A helical protein surface that mixes greasy and charged side chains poses a chemical problem: a binder has to cover the nonpolar groups without cutting charges off from water and leaving them unpartnered. The target here was such a surface, on a type III secretion protein from Pseudomonas.

Target sequence: MSPPEMFLCEIQALQQLRQHRADRAARQLQRAYMAQRVLSGRIQQARERVEQVRGLETRQCNELLNRHRGQVLSPQALTSWDEDERKLSAQTTQQKVHLQELFDQQARENEQLEQARLQSSICSRQVEKLRELSALLAQEEE

The starting design was a 63-residue minibinder with two helices joined by a loop.

Starting sequence: MSDPEKISETAEKIFSLIESVIEDIEELLEENDDDEESELLSKELEILKKISELFIEWIESKS

In silico complex, binder last:
């Protein structure tokens, strides 16, 4: 049995193991990339919602002011007006908190994407090294 | 038949590639937390060491 034939079974076993890792890494990279793209769209929608709710708050606070302008207000009416404005402000704050949570998620997903890119690159390089090794070993059989 | 100088150069490339792949796997093992991945990497390392041993034996018998 020639030396190259001694290597073939071992090389084929190694190539199958490395190819399985490379395929898994590529699927993980694709999933991470898709997740990042979806999250970017959600962030844009959340930014628009914050601006929409901010505009609503401003408009409704002005309506409350105009409703009470020039009137003698009881302590109960003043308390009710303050509570109404606090409720409107809370709605804007809730949207800003949601946007911040999406930014925090984006930072985590960007790190996951970078790790998936690194793993995929490492696996692909190792598959290439094995193909080159196999070619050089086949050349030695001559 | 290969040129004698090309055979020596090719043997050096083979040893260099084997060492490079071994170093890549050892680095992955040091940083890896997944037991299933560690077992797979250890199996690959065993295969590479066997390939290296077989190649050395072949070179020595060729001399």
């Amino acid at each position: 049995m020639s030396p190259p034939e001694m290597f073939l079974c071992e090389i084929q076993a190694l190539q199958q193991l490395r190819q399985h890792r490379a395929d898994r890494a590529a699927r993980q990279l694709q999933r991470a990339y898709m997740a990042q793209r979806v999250l970017s769209g959600r962030i844009q929608q959340a930014r628009e919602r914050v601006e929409q709710v901010r505009g609503l708050e401003t408009r409704q606070c002005n309506e409350l002011l105009n409703r009470h302008r020039g009137q003698v207000l009881s302590p109960q009416a003043l308390t009710s007006w303050d509570e109404d404005e606090r409720k409107l402000s809370a709605q804007t704050t809730q949207q800003k908190v949601h946007l911040q949570e999406l930014f925090d998620q984006q930072a985590r997903e960007n790190e996951q994407l970078e790790q998936a890119r690194l793993q995929s690159s490492i696996c692909s390089r190792q598959v290439e090294k094995l193909r080159e090794l196999s070619a050089l070993l086949a050349q030695e059989e001559e | 038949m290969s040129d004698p100088e090309k055979i020596s150069e090719t043997a050096e490339k083979i040893f260099s590639l084997i060492e490079s792949v071994i170093e890549d796997i050892e680095e992955l093992l040091e940083e890896n937390d997944d037991d299933e991945e560690s077992e797979l990497l250890s199996k690959e390392l065993e295969i590479l060491k066997k390939i290296s041993e077989l190649f050395i034996e072949w070179i020595e018998s060729k001399s």

Nothing was measured: every structure was predicted, and every outcome came from comparing modelled interfaces. Each step mutated the parent, meaning the best design up to that point. All mutations were in the binder.

## Step 1: A shorter acid

E37->D, in helix 2, left the design about as likely to bind, by the model. Aspartate keeps glutamate's charge on a side chain one carbon shorter. Neither version could be placed on the target with confidence, so there were no reliable contacts to compare. The starting design remained the parent.

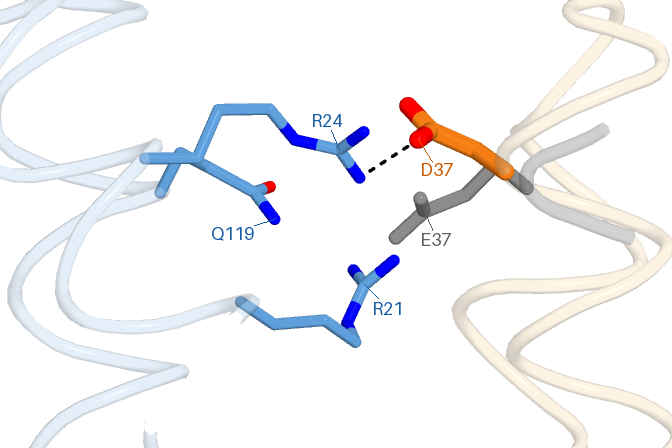
E37->D with target R21, R24 and Q119, showing the old side chain in gray, the new one in orange and target residues in blue. Each close-up shows one of several predicted models, with close polar atoms joined by dashes; a bond that most other predictions lack is treated as absent in the text.

## Step 2: Acid to aromatic

With D24->Y in helix 1, the predicted chance of binding hardly moved. A small acid gave way to a broad, uncharged ring, yet the binder still had no dependable pose. The mutation was dropped.

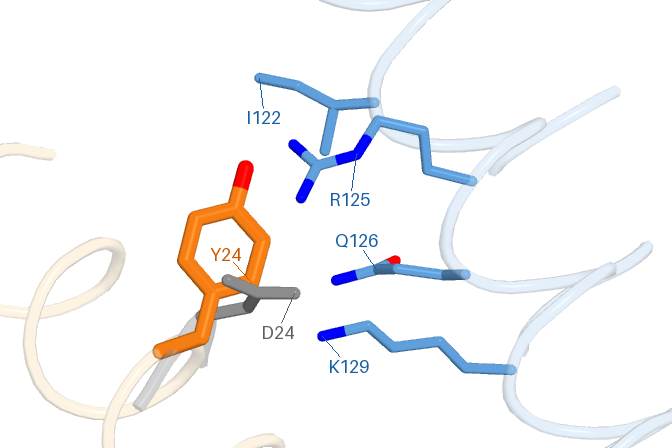
D24->Y with target I122, R125, Q126 and K129.

## Step 3: Rings and arginines

V21->Y + L40->F + E44->R + K50->R made binding less likely, by the model. The set added a ring to each helix and reversed the charge at position 44 in helix 2. Without a trustworthy pose, contacts could not explain the loss, and the parent was kept.

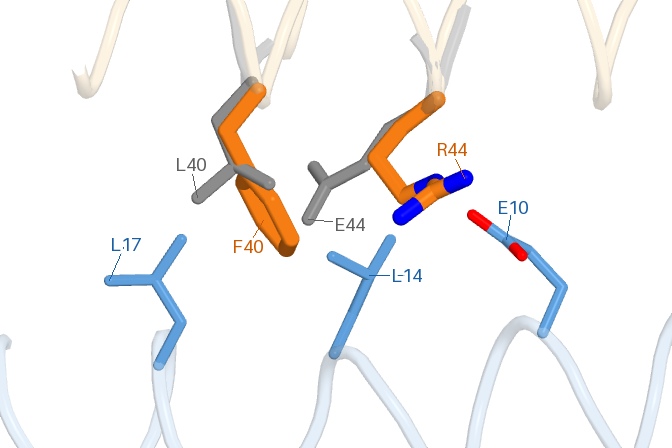
E44->R and L40->F with target E10, L14 and L17, the old binder laid onto the new pose.

## Step 4: Lysines on both helices

The model judged L17->K + D24->Y + E44->K less likely to bind than the parent, and it was discarded. Placement stayed uncertain. D24->Y had been neutral alone, which cast suspicion on the lysines: one replaced a nonpolar residue in helix 1, and the other again made position 44 positive.

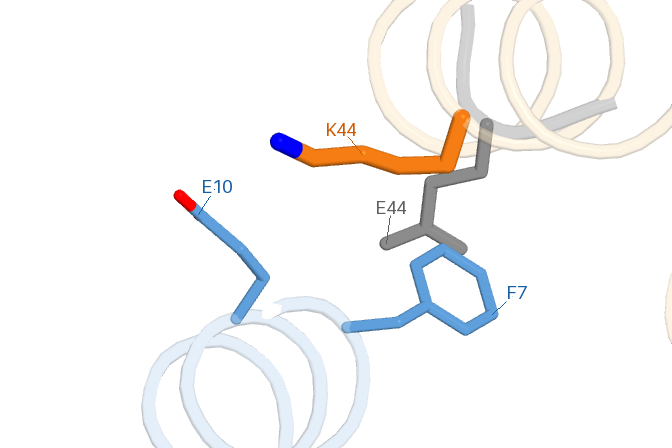
E44->K with target F7 and E10, the old binder laid onto the new pose.

## Step 5: Removing a side chain

L41->G made no real difference to the modelled likelihood of binding and was not kept. Glycine removes packing surface and tends to loosen a helix, here helix 2. With neither design firmly docked, the tie said little about the leucine's value.

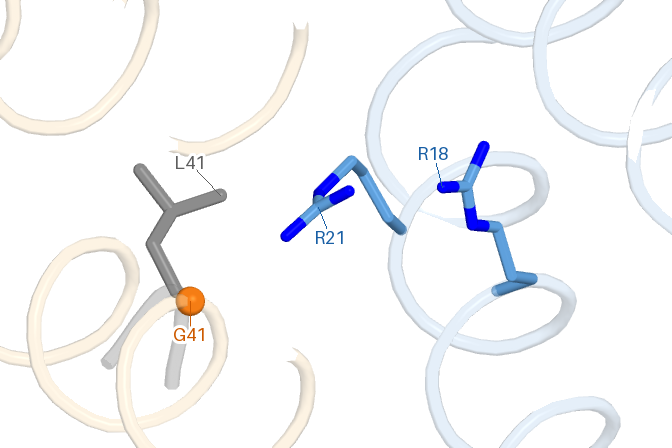
L41->G with target R18 and R21.

## Step 6: Moving a charge

After I25->D + E44->M + I51->V, the binder was about as likely to bind as before, by the model. Helix 1 gained an acid, while helix 2 lost one and had an isoleucine trimmed. No reliable interface emerged, and the parent stood.

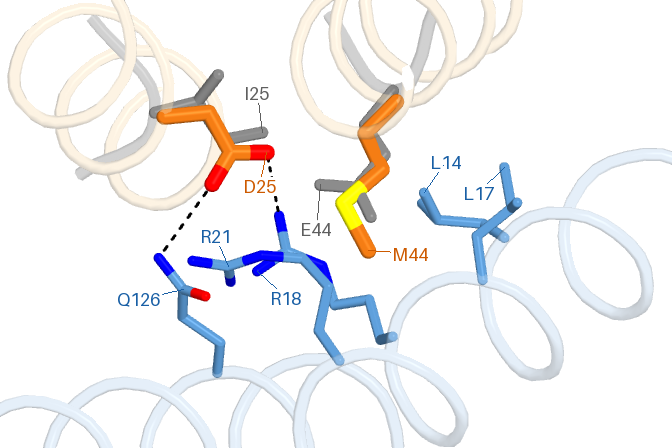
E44->M and I25->D with target L14, L17, R18, R21 and Q126.

## Step 7: Polarity along helix 2

E37->I + E44->S + I51->S + L54->F lowered the predicted chance of binding. It removed two acids, made a nonpolar position polar and enlarged another. The pose was still unresolved, so no contact could be blamed, and the set was abandoned.

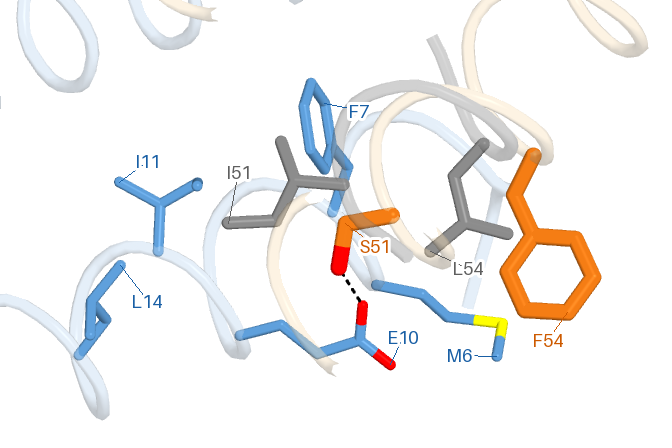
I51->S and L54->F with target M6, F7, E10, I11 and L14.

## Step 8: Leucine to tryptophan

By the model, L40->W was about as likely to bind as its parent. Tryptophan offered helix 2 a much larger surface for packing, but that did not settle the binder onto the target. Leucine stayed.

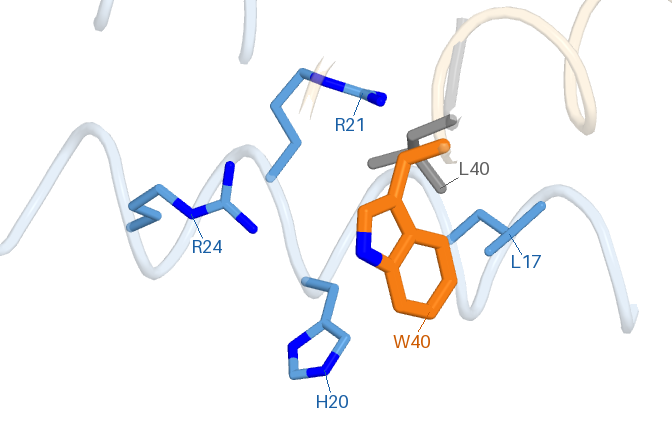
L40->W with target L17, H20, R21 and R24.

## Step 9: Adding a hydroxyl

F55->Y made the design more likely to bind, by the model, and it became the new parent. Where the phenylalanine version had lacked a credible pose, this one had a defined interface. Y55, toward the end of helix 2, packed against target F7, L137 and E140 and formed a hydrogen bond with E140.

Tyrosine differs from phenylalanine only by a hydroxyl. It probably suited this spot because its ring could cover nonpolar side chains while its tip gave the neighboring acid a partner.

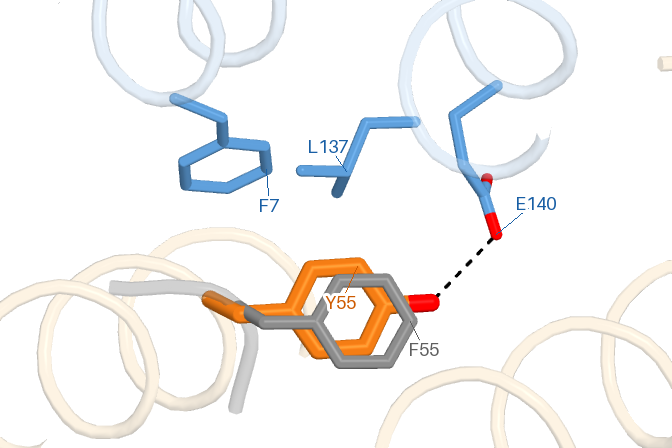
F55->Y with target F7, L137 and E140.

## Step 10: Proline and charge swaps

A11->P + K43->E + K50->R left the modelled odds of binding essentially unchanged. In helix 1, proline only grazed target E140, as alanine had. In helix 2, E43 rested on target L17, which lysine had merely brushed, and R50 added a salt bridge to the existing packing against target E10. Proline's tendency to disrupt helices may have offset those gains. None of the mutations was retained.

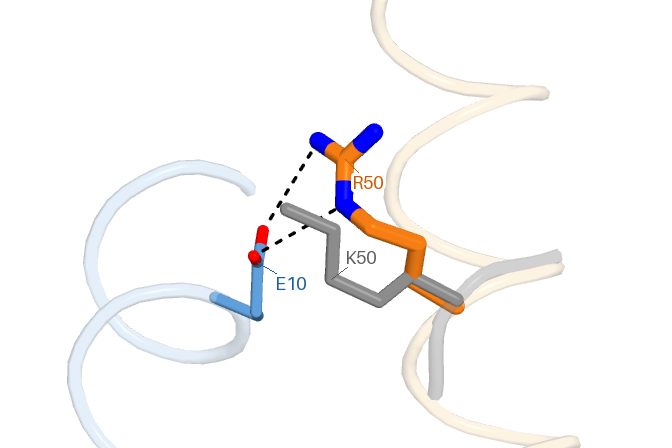
K50->R with target E10.

## Step 11: Amide, isoleucine and lysine

The variant D24->N + K43->I + Y55->K was far less likely to bind, by the model, and was rejected. The pose became unreliable again. In the parent, D24 had packed on target Q126 and paired with K129, a salt bridge that neutral asparagine cannot make, while K43 had contributed little. Lysine at 55 lacked the ring that had lain against target F7 and L137. Step 9 made the loss of tyrosine the leading suspect, though it was not isolated here.

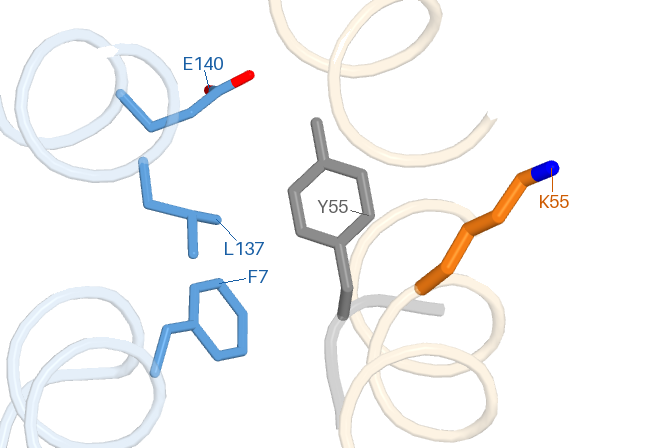
Y55->K with target F7, L137 and E140, the variant laid onto the earlier design's pose.

## Step 12: The middle of helix 2

Binding became less likely, by the model, with L41->R + E44->Y + L48->Q. The leucines at 41 and 48 had packed on target R21 and L14 respectively, and neither replacement held a steady contact. Y44 still lay against target L14, L17 and R18 but lost glutamate's salt bridges to R18 and R21. Trading an acid for a base beside these arginines was plausibly unfavorable.

Helix 1 also appeared to shift: binder I14 left target L137, for example, while binder I25 reached target L14. The parent was unchanged.

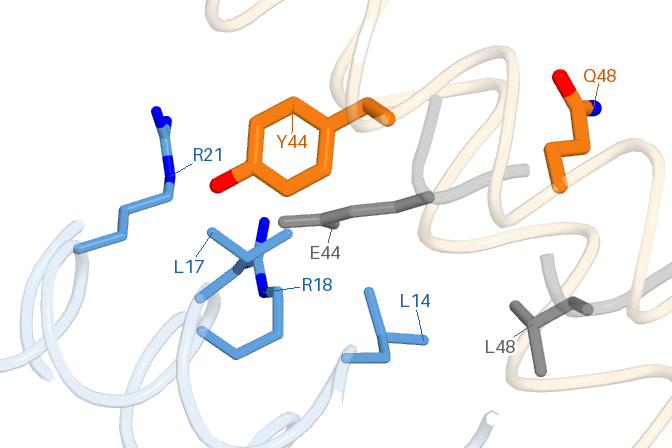
E44->Y and L48->Q with target L14, L17, R18 and R21.

## Step 13: Conservative exchanges

D24->E + L48->I + W58->Y raised the predicted likelihood of binding, and all three were carried forward. The longer E24 gave up packing on target Q126 but formed salt bridges with both R18 and K129. I48 packed on target L14 just as leucine had. Near the end of helix 2, Y58 kept tryptophan's contacts with target P3, F7 and E140, added P4 and hydrogen-bonded to the E140 backbone. The new polar contacts may have helped, but the credit could not be divided.

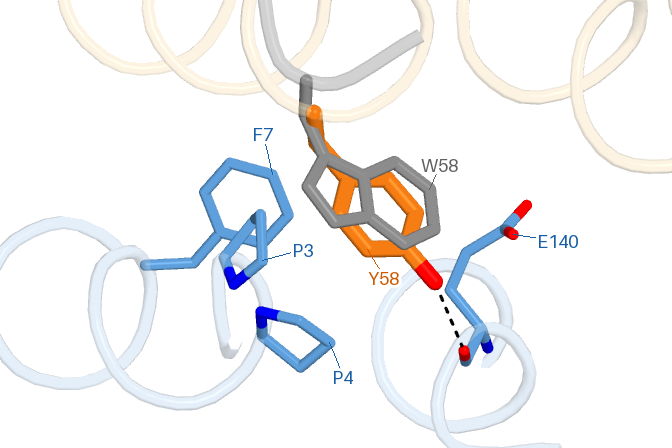
W58->Y with target P3, P4, F7 and E140.

## Step 14: Amides, methionine and glycine

The model found L17->N + V21->Q + K43->M + L54->G far more likely to bind, making it the next parent. In helix 1, binder L17 had packed on target K129, E132 and L133. Asparagine kept L133 and hydrogen-bonded to the K129 backbone. Q21 preserved valine's packing on K129 and added a hydrogen bond to target R18. In helix 2, M43 settled on target L17, which lysine had only skimmed, whereas G54 gave up most of leucine's contact with target M6 and F7.

Elsewhere, binder E24 exchanged its salt bridge with target R18 for one with R125 and moved its packing from K129 to Q126. Binder L28 reached target I122, and binder Y58 lost its backbone hydrogen bond. The gain may have reflected a better overall seating, and no single mutation could claim it.

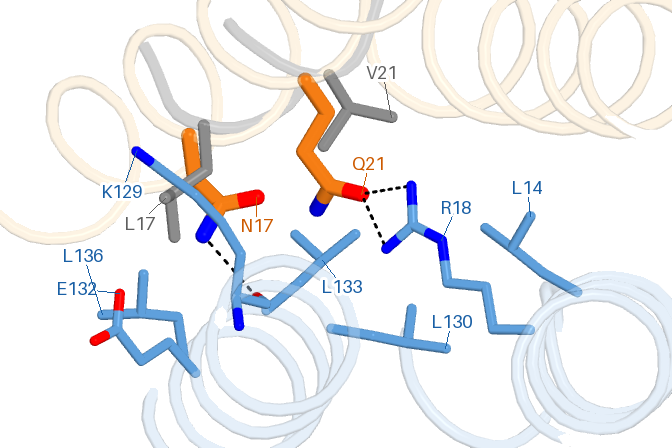
L17->N and V21->Q with target L14, R18, K129, L130, E132, L133 and L136.

## Step 15: Acids and a tryptophan

N17->D + E36->D + L40->E + I48->W was less likely to bind, by the model, and was set aside. D17 lost the hydrogen bond to the target K129 backbone. The shorter D36 no longer held target R24, and E40 paired with that arginine at the cost of leucine's packing on target H20 and R21. W48 packed on target L14, L130 and L133, where isoleucine had made only light contact. Binder S20 and E24 also lost their links to target K129 and R125. The added bulk apparently could not offset the scattered losses.

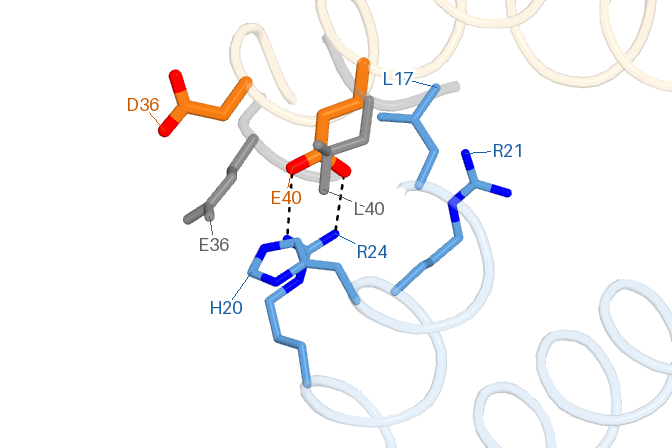
L40->E and E36->D with target L17, H20, R21 and R24.

## Step 16: Threonine in helix 1

S2->V + I14->T + I56->L scarcely altered the predicted chance of binding and was not adopted. Positions 2, in a loop, and 56, in helix 2, had no steady target contact before or after. The smaller, more polar T14 only brushed target L136 and L137, against which isoleucine had packed, and binder I47 lost target L14. The contacts did not explain why this cost so little.

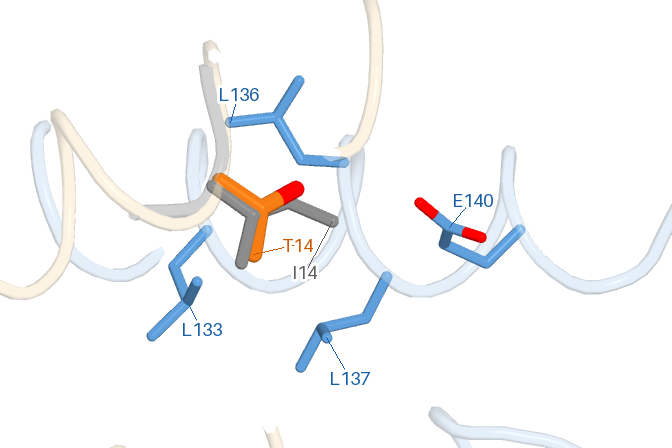
I14->T with target L133, L136, L137 and E140.

## Step 17: Amide to aromatic

N17->F produced a design about as likely to bind as the parent, by the model. The ring spread over target K129, E132, L133 and L136, but the backbone hydrogen bond vanished. So did binder I18's packing on L133 and the polar links of binder S20 and E24. Broader packing seemed to balance these losses, suggesting that asparagine was not essential, though it stayed in the parent.

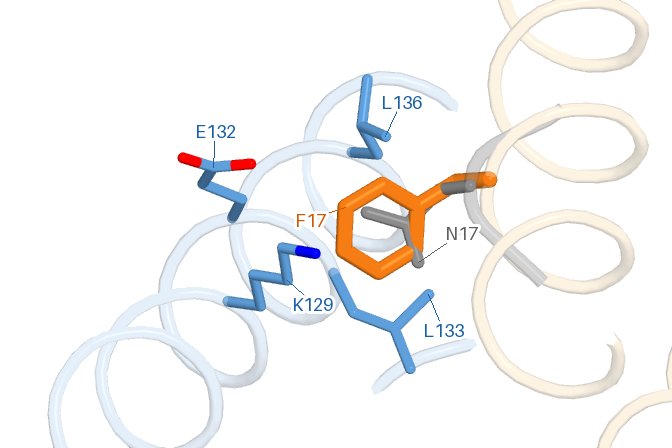
N17->F with target K129, E132, L133 and L136.

## Step 18: An isomer

The modelled prospect of binding held steady with I18->L. Both side chains packed from helix 1 onto target L133, so this spot seemed indifferent to where the chain branched. Isoleucine was retained.

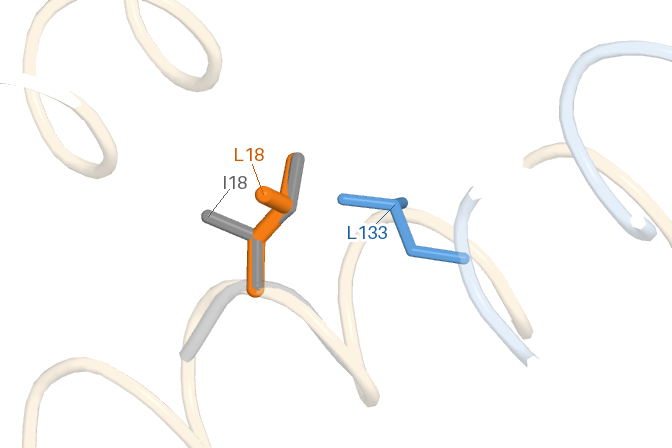
I18->L with target L133.

## Step 19: Serine, aspartate and isoleucine

With N17->S + E37->D + K50->I, binding was neither clearly more nor less likely, by the model. S17 lost the hydrogen bond to the target K129 backbone, but binder Q21 picked one up there, perhaps compensating. D37 kept its polar links to target R21 and Q119 while losing the salt bridge to R24 and the packing on R21. I50 packed on target E10 without lysine's salt bridge, and binder S20 lost its hydrogen bond to K129. These contacts appeared dispensable, and the parent stood.

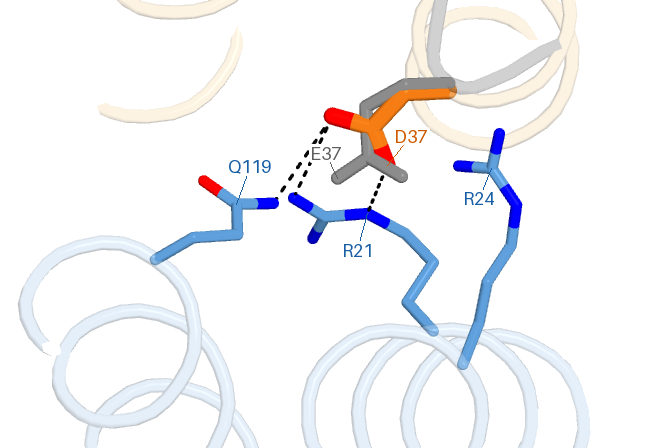
E37->D with target R21, R24 and Q119.

## What the predictions favor

The best design came from step 14 and carried L17->N + V21->Q + D24->E + K43->M + L48->I + L54->G + F55->Y + W58->Y. By the model, it was far more likely to bind than the starting design, and its interface was predicted with confidence.

Final sequence: MSDPEKISETAEKIFSNIESQIEEIEELLEENDDDEESELLSMELEIIKKISEGYIEYIESKS

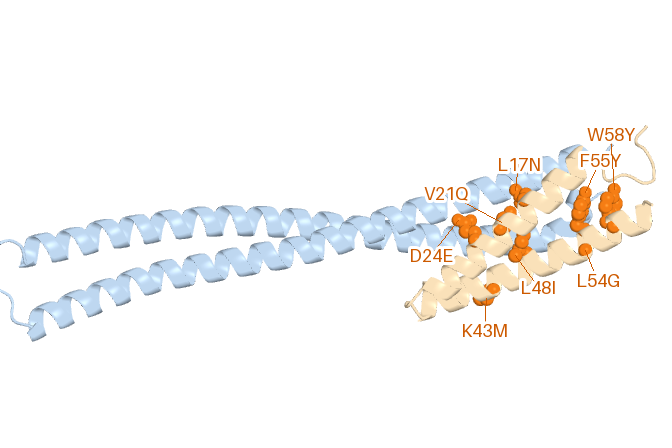
The final complex, with the target in pale blue, the binder in pale orange and side chains that differ from the start as orange spheres.

The best-supported preference was tyrosine at binder position 55, with its ring on target F7 and L137 and its hydroxyl available to E140. It was the only mutation that improved the prediction alone. Nonpolar packing continued along helix 2, with binder Y58 on target P3 and M6, I51 on F7, I47 on A13 and L14, and M43 on L17.

The target's arginines were met by acids: binder E44 paired with R18 and R21, E37 with R21 and R24, and D34 and E36 with R24. Binder L40 and L41 packed against R21 alongside them.

On helix 1, the predictions favored a mixed face. Binder I14 and I18 covered target L133, L136 and L137, and L28 covered I122, while the polar S20, Q21 and E24 engaged target K129, R18 and R125 respectively. Positions 14, 17, 18, 37 and 50 tolerated some substitution.

The changes to avoid came from combined mutations and so were less certain: replacing Y55 with lysine, removing or reversing the negative charge facing the arginines, and putting charged or polar side chains at 40, 41 and 48. Overall, the predictions favored nonpolar cover for the target's leucines and phenylalanine, with acids and hydrogen-bonding groups long enough to reach the charges beside them.